Client: The target is the DUF2594 domain-containing protein from Arsenophonus.

Target sequence: MTNDCSSRPDTETIATEISCLKTFITYILKALNQADAGRAILNMEKEILAMQDPKQAEVFQRIIEQIKTAYRS

Starting binder sequence: NNLSPEEVARLIIERIESVAEVAYENGRKEVGDQILAIGEKIEKRASSDPEYPEASHEYADEYYAILDILEIVLKQ

Backbone model:
């Protein structure tokens, strides 16, 4: 396999786009004071409780945990 | 009522544009610009690569989740 697997737009490109968006979320959270960041995180977790599709809720929860981990680091 | 992968990709782009508007409304111009740049990349790939709409359709739930979270954070 050549090293231009990076030219595949489907999986690797999508992962990069998703990573960029997660990075934006983390930077914004770190720029907020702790009360506002805490409220944002609580609002994210509250959104899970409103979800009717358990598959969507699992995706949401996984991403929230990734963001909380990045925020704490 | 079934949506094609191309229609799902367009809905993701529309959501991206909506979230970028929230970024601008909250004074985060650079973030809004970068969100729109991602939307333009998706639109170009969706129109030029027939495999891209199927891949983006597979990841639609992740895009929606991330964009919803980004909107929540942008509004703080």
């Amino acid at each position: 396999m050549t090293n231009d697997c990076s030219s595949r737009p489907d999986t690797e490109t999508i992962a990069t786009e998703i990573s960029c968006l997660k990075t934006f979320i983390t930077y914004i959270l770190k720029a907020l004071n702790q009360a506002d960041a805490g409220r944002a995180i609580l609002n994210m977790e509250k959104e899970i409780l409103a979800m009717q599709d358990p598959k969507q809720a699992e995706v949401f929860q996984r991403i929230i945990e990734q963001i909380k981990t990045a925020y704490r680091s | 009522n079934n949506l094609s992968p191309e229609e799902v990709a367009r809905l993701i782009i529309e959501r991206i544009e909506s979230v970028a508007e929230v970024a601008y409304e909250n004074g985060r111009k650079e973030v809004g610009d970068q969100i729109l740049a991602i939307g333009e990349k998706i639109e170009k790939r969706a129109s030029s690569d027939p495999e891209y709409p199927e891949a983006s359709h597979e990841y639609a739930d992740e895009y929606y989740a991330i964009l919803d979270i980004l909107e929540i954070v942008l509004k703080q």

Consultant: Every structure and outcome here is a computed prediction, not an experimental measurement.

Client: The first candidate carries p.Val31Pro. It and the starting binder are predicted to bind about equally: true or false?

Consultant: True, so the starting design remains the baseline. Val31, in the binder's second helix, only grazes target Phe24 and Ile28. Proline rests against Phe24, as binder Leu70 now does too, but with no evident benefit.

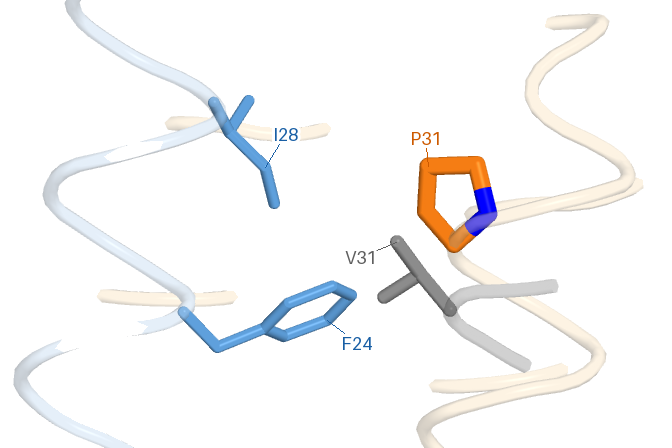
The p.Val31Pro site, with the old side chain in gray, the new one in orange, and target Phe24 and Ile28 in blue. Only one of the repeated predictions is pictured each time, with dashes for its possible hydrogen bonds; a bond that most other predictions lack is treated as absent in the text.

Client: Should I expect p.Ile69Leu to boost binding?

Consultant: Yes, a boost is predicted, and this becomes the baseline. In the binder's third helix, leucine keeps target Met44, Phe60 and Ile63 while trading Ile25 and Ile67 for Ile64. Binder Leu67 and Ile72 also gain target Leu21 and Glu47, respectively. Branching farther from the backbone may suit this hydrophobic pocket better.

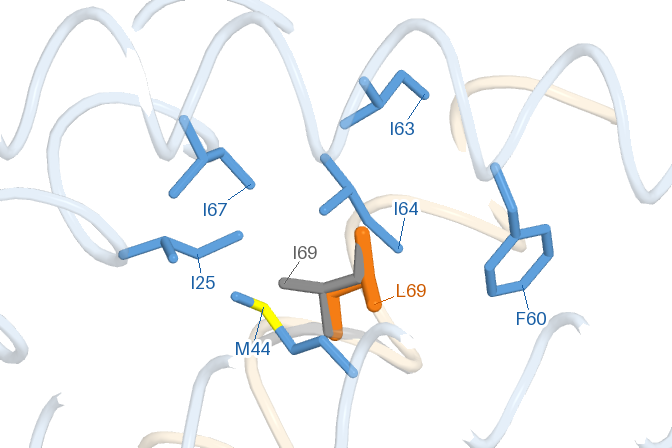
The p.Ile69Leu site with target Ile25, Met44, Phe60, Ile63, Ile64 and Ile67.

Client: Gain, loss or no change from p.Arg28Asp?

Consultant: A predicted loss, so Arg28 stays. From a binder loop, arginine lies against target Ile28, whereas aspartate, probably too short and polar for that surface, finds no lasting partner. Binder Ala55 picks up target Ile14, but binder Glu62 and Ile66 both lose target Ile18.

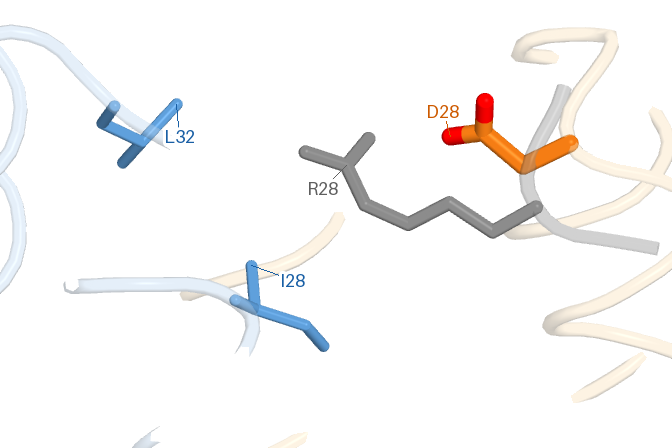
The p.Arg28Asp site with target Ile28 and Leu32.

Client: Could p.Ala65Ile boost predicted affinity for the target?

Consultant: No, expect a large drop. Ala65 in the binder's third helix sits against target Phe60. Isoleucine also reaches target Met51, Val59 and Ile63, but binder Asp68 loses target Phe60, and binder Leu69 loses target Ile63. The added bulk may wedge its neighbors away, and alanine is retained.

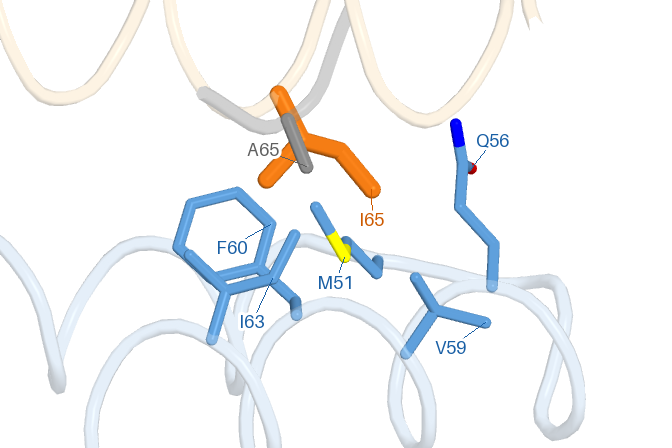
The p.Ala65Ile site with target Met51, Val59, Phe60 and Ile63.

Client: True or false: the p.Leu69Phe candidate and the baseline have about equal predicted binding?

Consultant: False; it is predicted to bind better and becomes the baseline. Phenylalanine keeps target Met44, Phe60, Ile63 and Ile64 and adds Ile48 and Ile67, suggesting that the ring fills the pocket more completely. Among other shifts, binder Asp61 gains a hydrogen bond to target Gln56, while binder Asp68 leaves target Phe60.

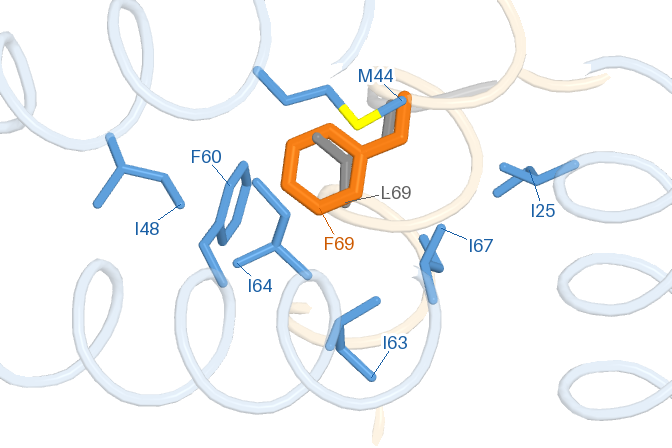
The p.Leu69Phe site with target Met44, Ile48, Phe60, Ile63, Ile64 and Ile67.

Client: Should I expect stronger binding from p.Pro53Ala?

Consultant: No, expect essentially no change, and Pro53 remains. Neither residue engages the target steadily from this spot in the binder's third helix, which may explain the tolerance despite small packing shifts elsewhere.

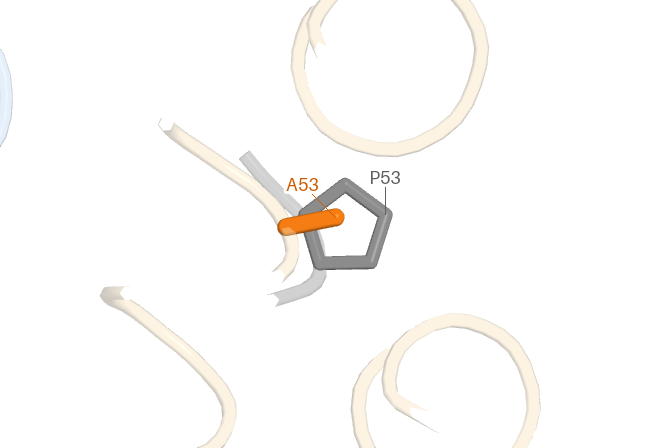
The p.Pro53Ala site, with no target residue near enough to draw.

Client: Does p.Gln76Asn bring a gain, a loss or no change?

Consultant: A loss in modelled binding, so Gln76 is kept. At the binder's C-terminus, glutamine nestles against target Leu32 and Ala40. Asparagine, one methylene shorter, keeps Leu32 and hydrogen-bonds to the backbone of target Asp36, but gives up Ala40. The new bond apparently does not make up for the shorter reach.

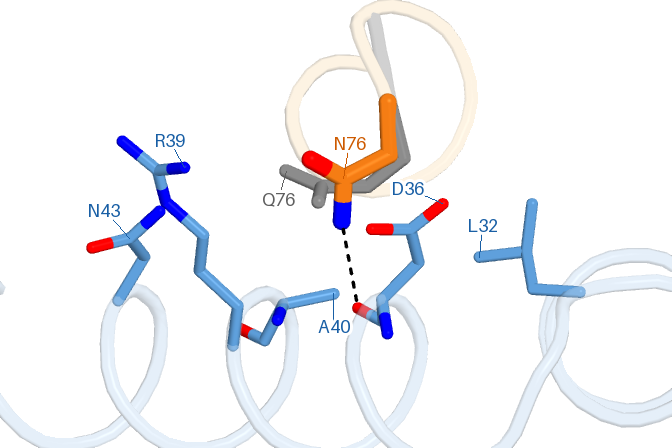
The p.Gln76Asn site with target Leu32, Asp36, Arg39 and Ala40.

Client: Could p.Phe69Met strengthen predicted binding?

Consultant: No, it is predicted to weaken it greatly, and Phe69 stays. Methionine holds target Met44, Phe60, Ile63 and Ile64 but misses Ile48 and Ile67. The hydrogen bond from binder Asp61 to target Gln56 also goes. A slender, flexible chain seems a poor replacement for the broad, rigid ring, although both are hydrophobic.

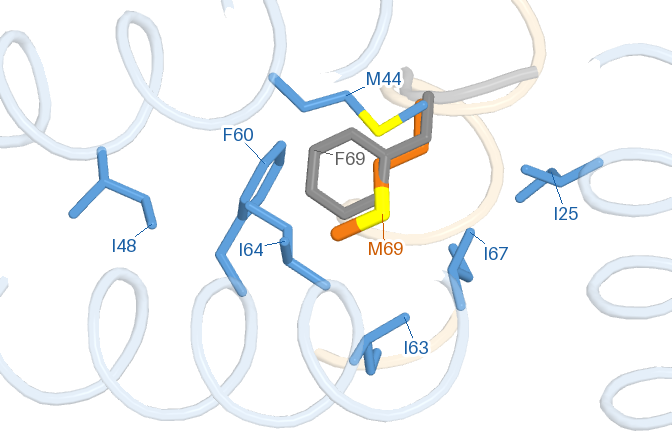
The p.Phe69Met site with target Met44, Ile48, Phe60, Ile63, Ile64 and Ile67.

Client: Suppose I claim that p.Leu67Tyr leaves predicted binding about level. True or false?

Consultant: False; predicted binding is far worse, so leucine remains. Leu67 in the binder's third helix only brushes target Leu21. Tyrosine meets it more fully, but binder Tyr63, Ala65 and Phe69 lose target Ile18, Ile63 and Ile67, respectively. Although binder Glu62 gains contacts, accommodating the ring may unseat the helix.

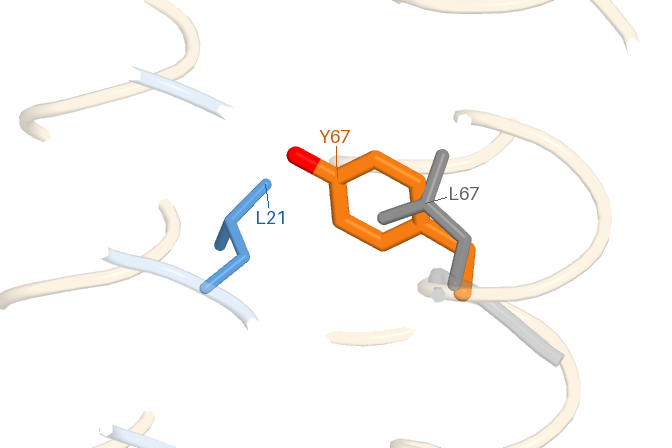
The p.Leu67Tyr site with target Leu21.

Client: Should I expect p.Arg45Gln to boost binding?

Consultant: No, expect much the same binding, and the baseline stands. Arg45 in the binder's second helix forms a salt bridge with target Asp10, while glutamine hydrogen-bonds to target Thr13 instead. One polar interaction plausibly compensates for the other.

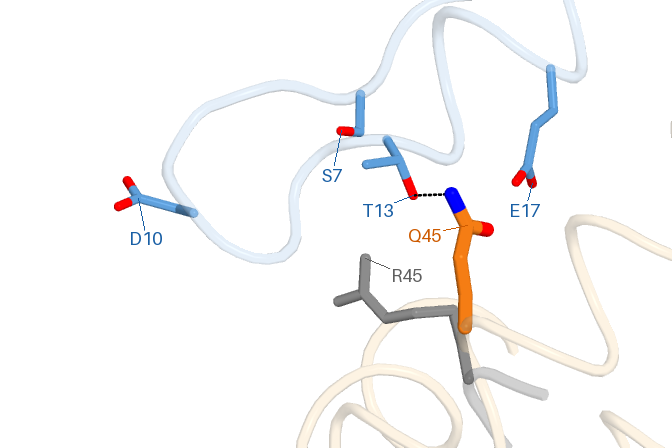
The p.Arg45Gln site with target Asp10 and Thr13.

Client: Gain, loss or no change from p.Ile72Lys?

Consultant: A large predicted loss, so isoleucine stays. Late in the binder's third helix, Ile72 lies against target Ala40, Asn43 and Met44. Lysine gains a salt bridge with target Glu47 but loses Ala40. Meanwhile, binder Phe69 trades target Ile48, Phe60 and Ile63 for Ile25 and Ile41. Disturbing that ring probably costs more than the charge pair returns.

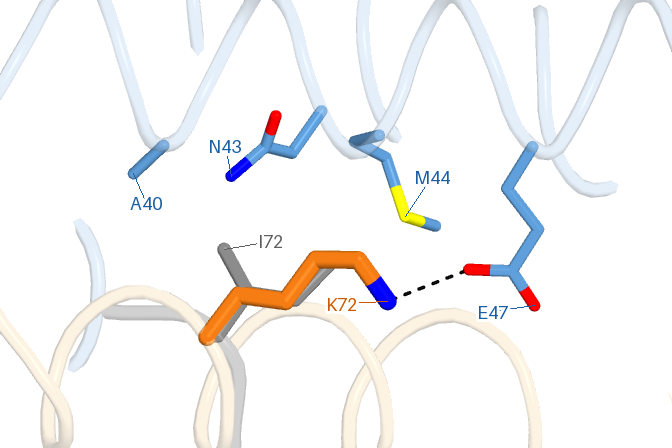
The p.Ile72Lys site with target Ala40, Asn43, Met44 and Glu47.

Client: Could p.Val73Met raise the computed affinity?

Consultant: No, computed affinity falls sharply, and valine is retained. From the binder's third helix, both residues touch target Ile25, Ile28 and Leu29, so their own partners do not explain it. The longer chain may displace its neighbors: binder Leu74 loses target Ile28, binder Phe69 loses target Ile48, and the hydrogen bond to target Gln56 disappears.

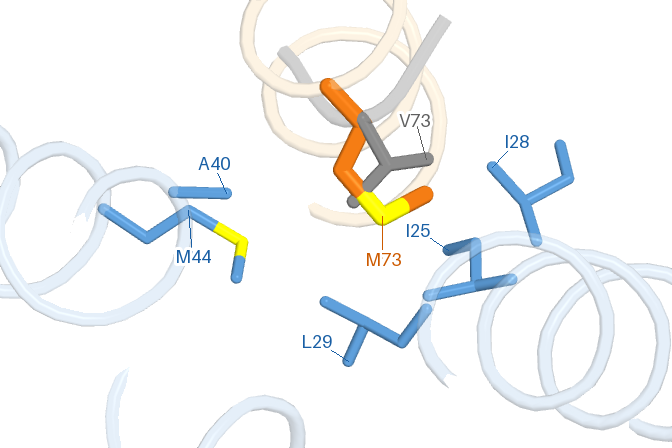
The p.Val73Met site with target Ile25, Ile28 and Leu29.

Client: The p.Asp49Asn candidate and the baseline are expected to bind about equally. True or false?

Consultant: True, and the substitution is not carried forward. Asp49, in a binder loop, lies near target Asp10, another negative charge. Neutral asparagine removes that pairing but makes no stable contact, suggesting that the repulsion costs little.

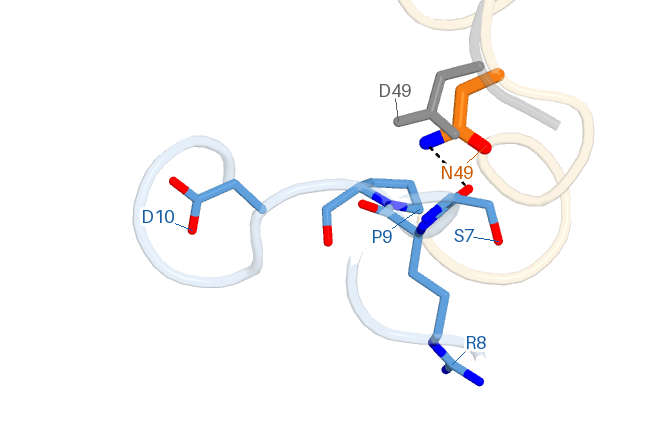
The p.Asp49Asn site with target Ser7, Arg8, Pro9 and Asp10.

Client: Should I expect a boost from p.Ile66Tyr?

Consultant: No, expect a decline, leaving the baseline unchanged. Ile66, midway along the binder's third helix, contacts target Ile18, Leu21, Lys22 and Ile63. Tyrosine adds target Ile25 and a hydrogen bond to target Gln66. Yet binder Phe69 loses target Ile48 and binder Ile42 loses target Glu17, so the ring may be too bulky here.

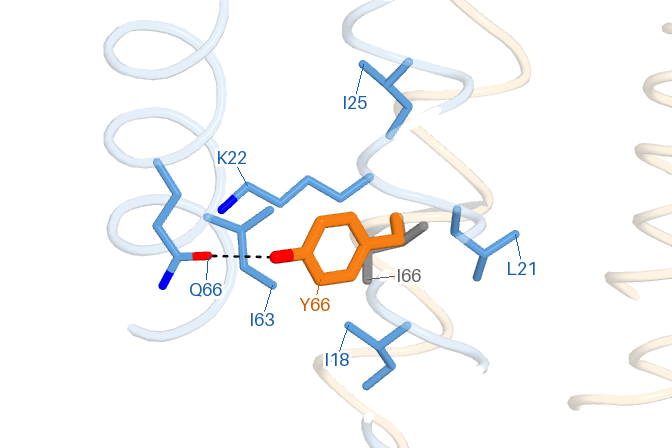
The p.Ile66Tyr site with target Ile18, Leu21, Lys22, Ile25, Ile63 and Gln66.

Client: And p.Ile66Val: gain, loss or no change?

Consultant: A predicted gain, making this the baseline. Valine keeps only target Ile18 and Leu21. Binder Tyr59 and Glu62 gain target Thr11 and Ile18, respectively, though binder Tyr52 loses its hydrogen bond to target Glu17. Taken with the tyrosine candidate, this suggests that a smaller side chain lets the helices settle together better.

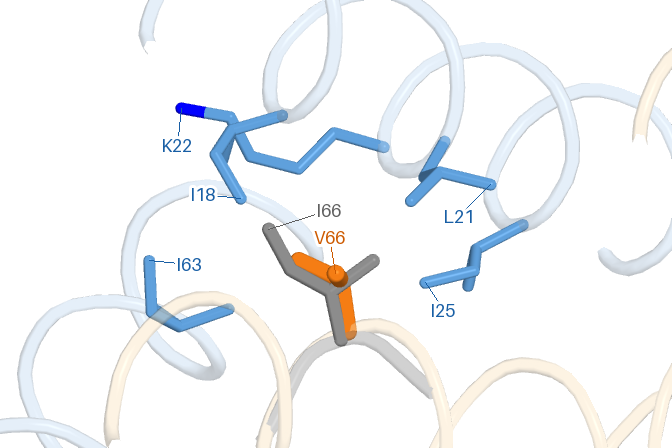
The p.Ile66Val site with target Ile18, Leu21, Lys22 and Ile63.

Client: With binder Val66 in place, could p.Phe69Leu boost predicted affinity?

Consultant: No, it is expected to reduce it, so the ring stays. Leucine misses target Ile48 and Ile67, and binder Asp61 parts from target Gln56 and Val59. New contacts from binder Ile72 and Val73 apparently cannot offset an underfilled pocket.

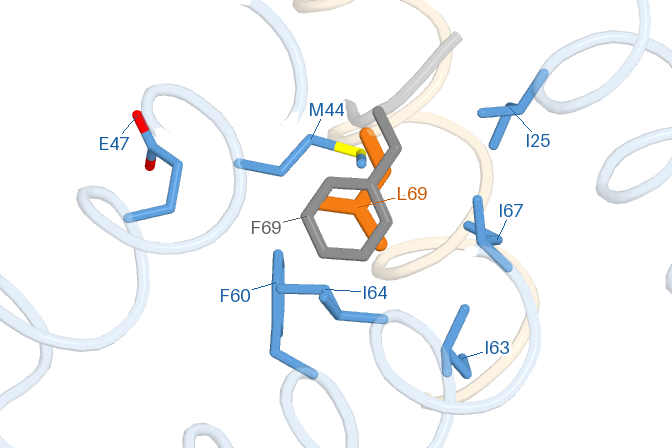
The p.Phe69Leu site with target Met44, Phe60, Ile63, Ile64 and Ile67.

Client: True or false: on this baseline, p.Val31Pro leaves predicted binding about equal?

Consultant: False; here it is predicted to bind worse, and valine remains. Binder Val31 skims target Phe24, whereas proline has no persistent contact, and binder Ile38 loses target Glu17. Proline lacks a backbone hydrogen-bond donor and may perturb the second helix, though the contacts do not show why the starting design tolerates it.

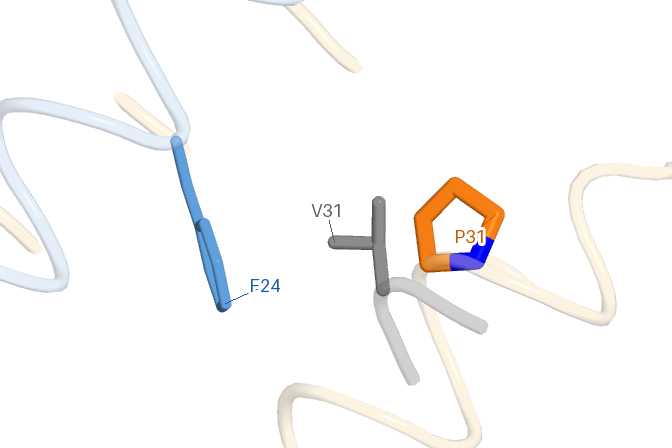
The p.Val31Pro site with target Phe24.

Client: Should I expect p.Ser56Ile to improve binding?

Consultant: Yes, an improvement is predicted, and it joins the baseline. Ser56, early in the binder's third helix, hardly reaches target Ile14, while isoleucine packs against it. Replacing a small polar group with a larger hydrocarbon probably covers this nonpolar spot better, even though binder Tyr59 loses target Thr11.

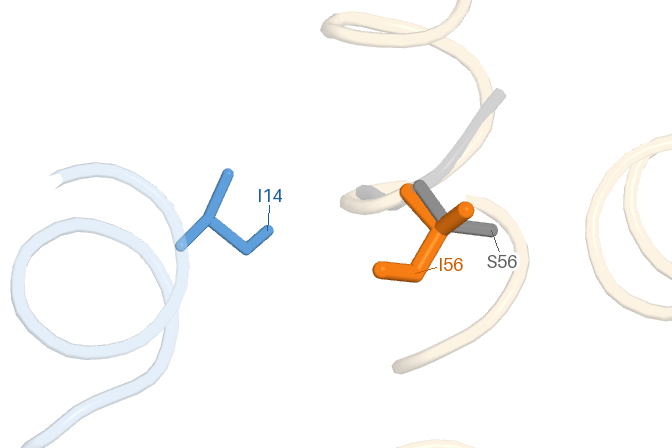
The p.Ser56Ile site with target Ile14.

Client: With binder Ile56 present, is it gain, loss or no change from p.Phe69Leu?

Consultant: A predicted loss, so Phe69 is kept. Leucine again falls short of target Ile48 and Ile67, and binder Asp61 loses target Gln56. Gains elsewhere, including the restored hydrogen bond from binder Tyr52 to target Glu17, seem insufficient to replace the ring's packing.

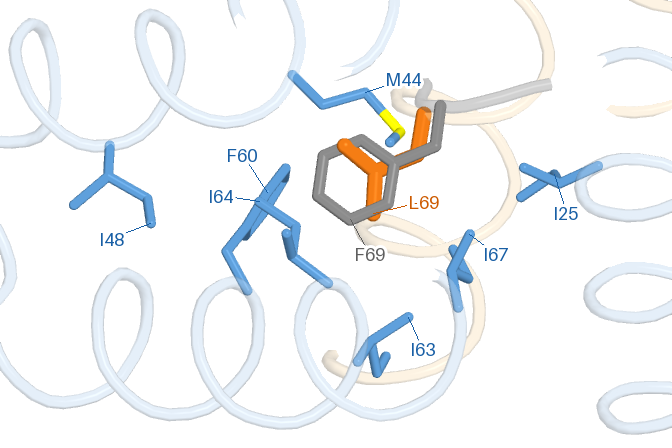
The p.Phe69Leu site with target Met44, Ile48, Phe60, Ile63, Ile64 and Ile67.

Client: Which design is best overall?

Consultant: The one combining p.Ser56Ile, p.Ile66Val and p.Ile69Phe, the last reached by way of leucine. It is predicted to bind far better than the starting design, and its interface is modelled with confidence.

Final binder sequence: NNLSPEEVARLIIERIESVAEVAYENGRKEVGDQILAIGEKIEKRASSDPEYPEAIHEYADEYYAVLDFLEIVLKQ

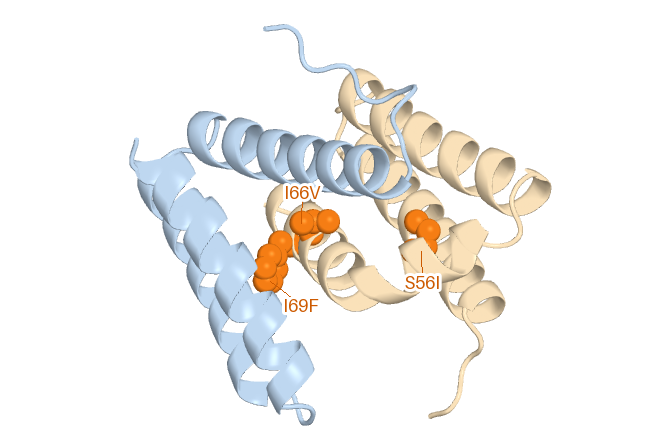
The final complex, with the target in pale blue, the binder in pale orange, and binder Ile56, Val66 and Phe69 as orange spheres.

Client: What does this target want from a binder?

Consultant: The predictions favor a closely fitted hydrophobic face, carried mainly by the binder's third helix. At binder position 69, phenylalanine suits the pocket of target Met44, Ile48, Phe60, Ile63, Ile64 and Ile67 best among the residues tried. Isoleucine is favored at binder position 56, against target Ile14, and at 72, against target Ala40 and Met44. Binder positions 65, 66 and 73 do best with compact side chains: alanine, valine and valine.

At the edges, binder Arg28 and Gln76 are preferred to the shorter residues tried, probably for their reach. The final model also has hydrogen bonds from binder Asp61 and Tyr63 to target Gln56 and Glu17, respectively, and a salt bridge from binder Glu62 to target Arg62, though no candidate isolates their value. Binder positions 45, 49 and 53 tolerate the substitutions tried.

The predictions argue against extra bulk at binder positions 65, 66, 67 and 73, methionine at 69, lysine at 72 and, in the improved binder, proline at 31. They favor preserving the fit around binder Phe69 over adding a hydrogen bond or salt bridge that disturbs it.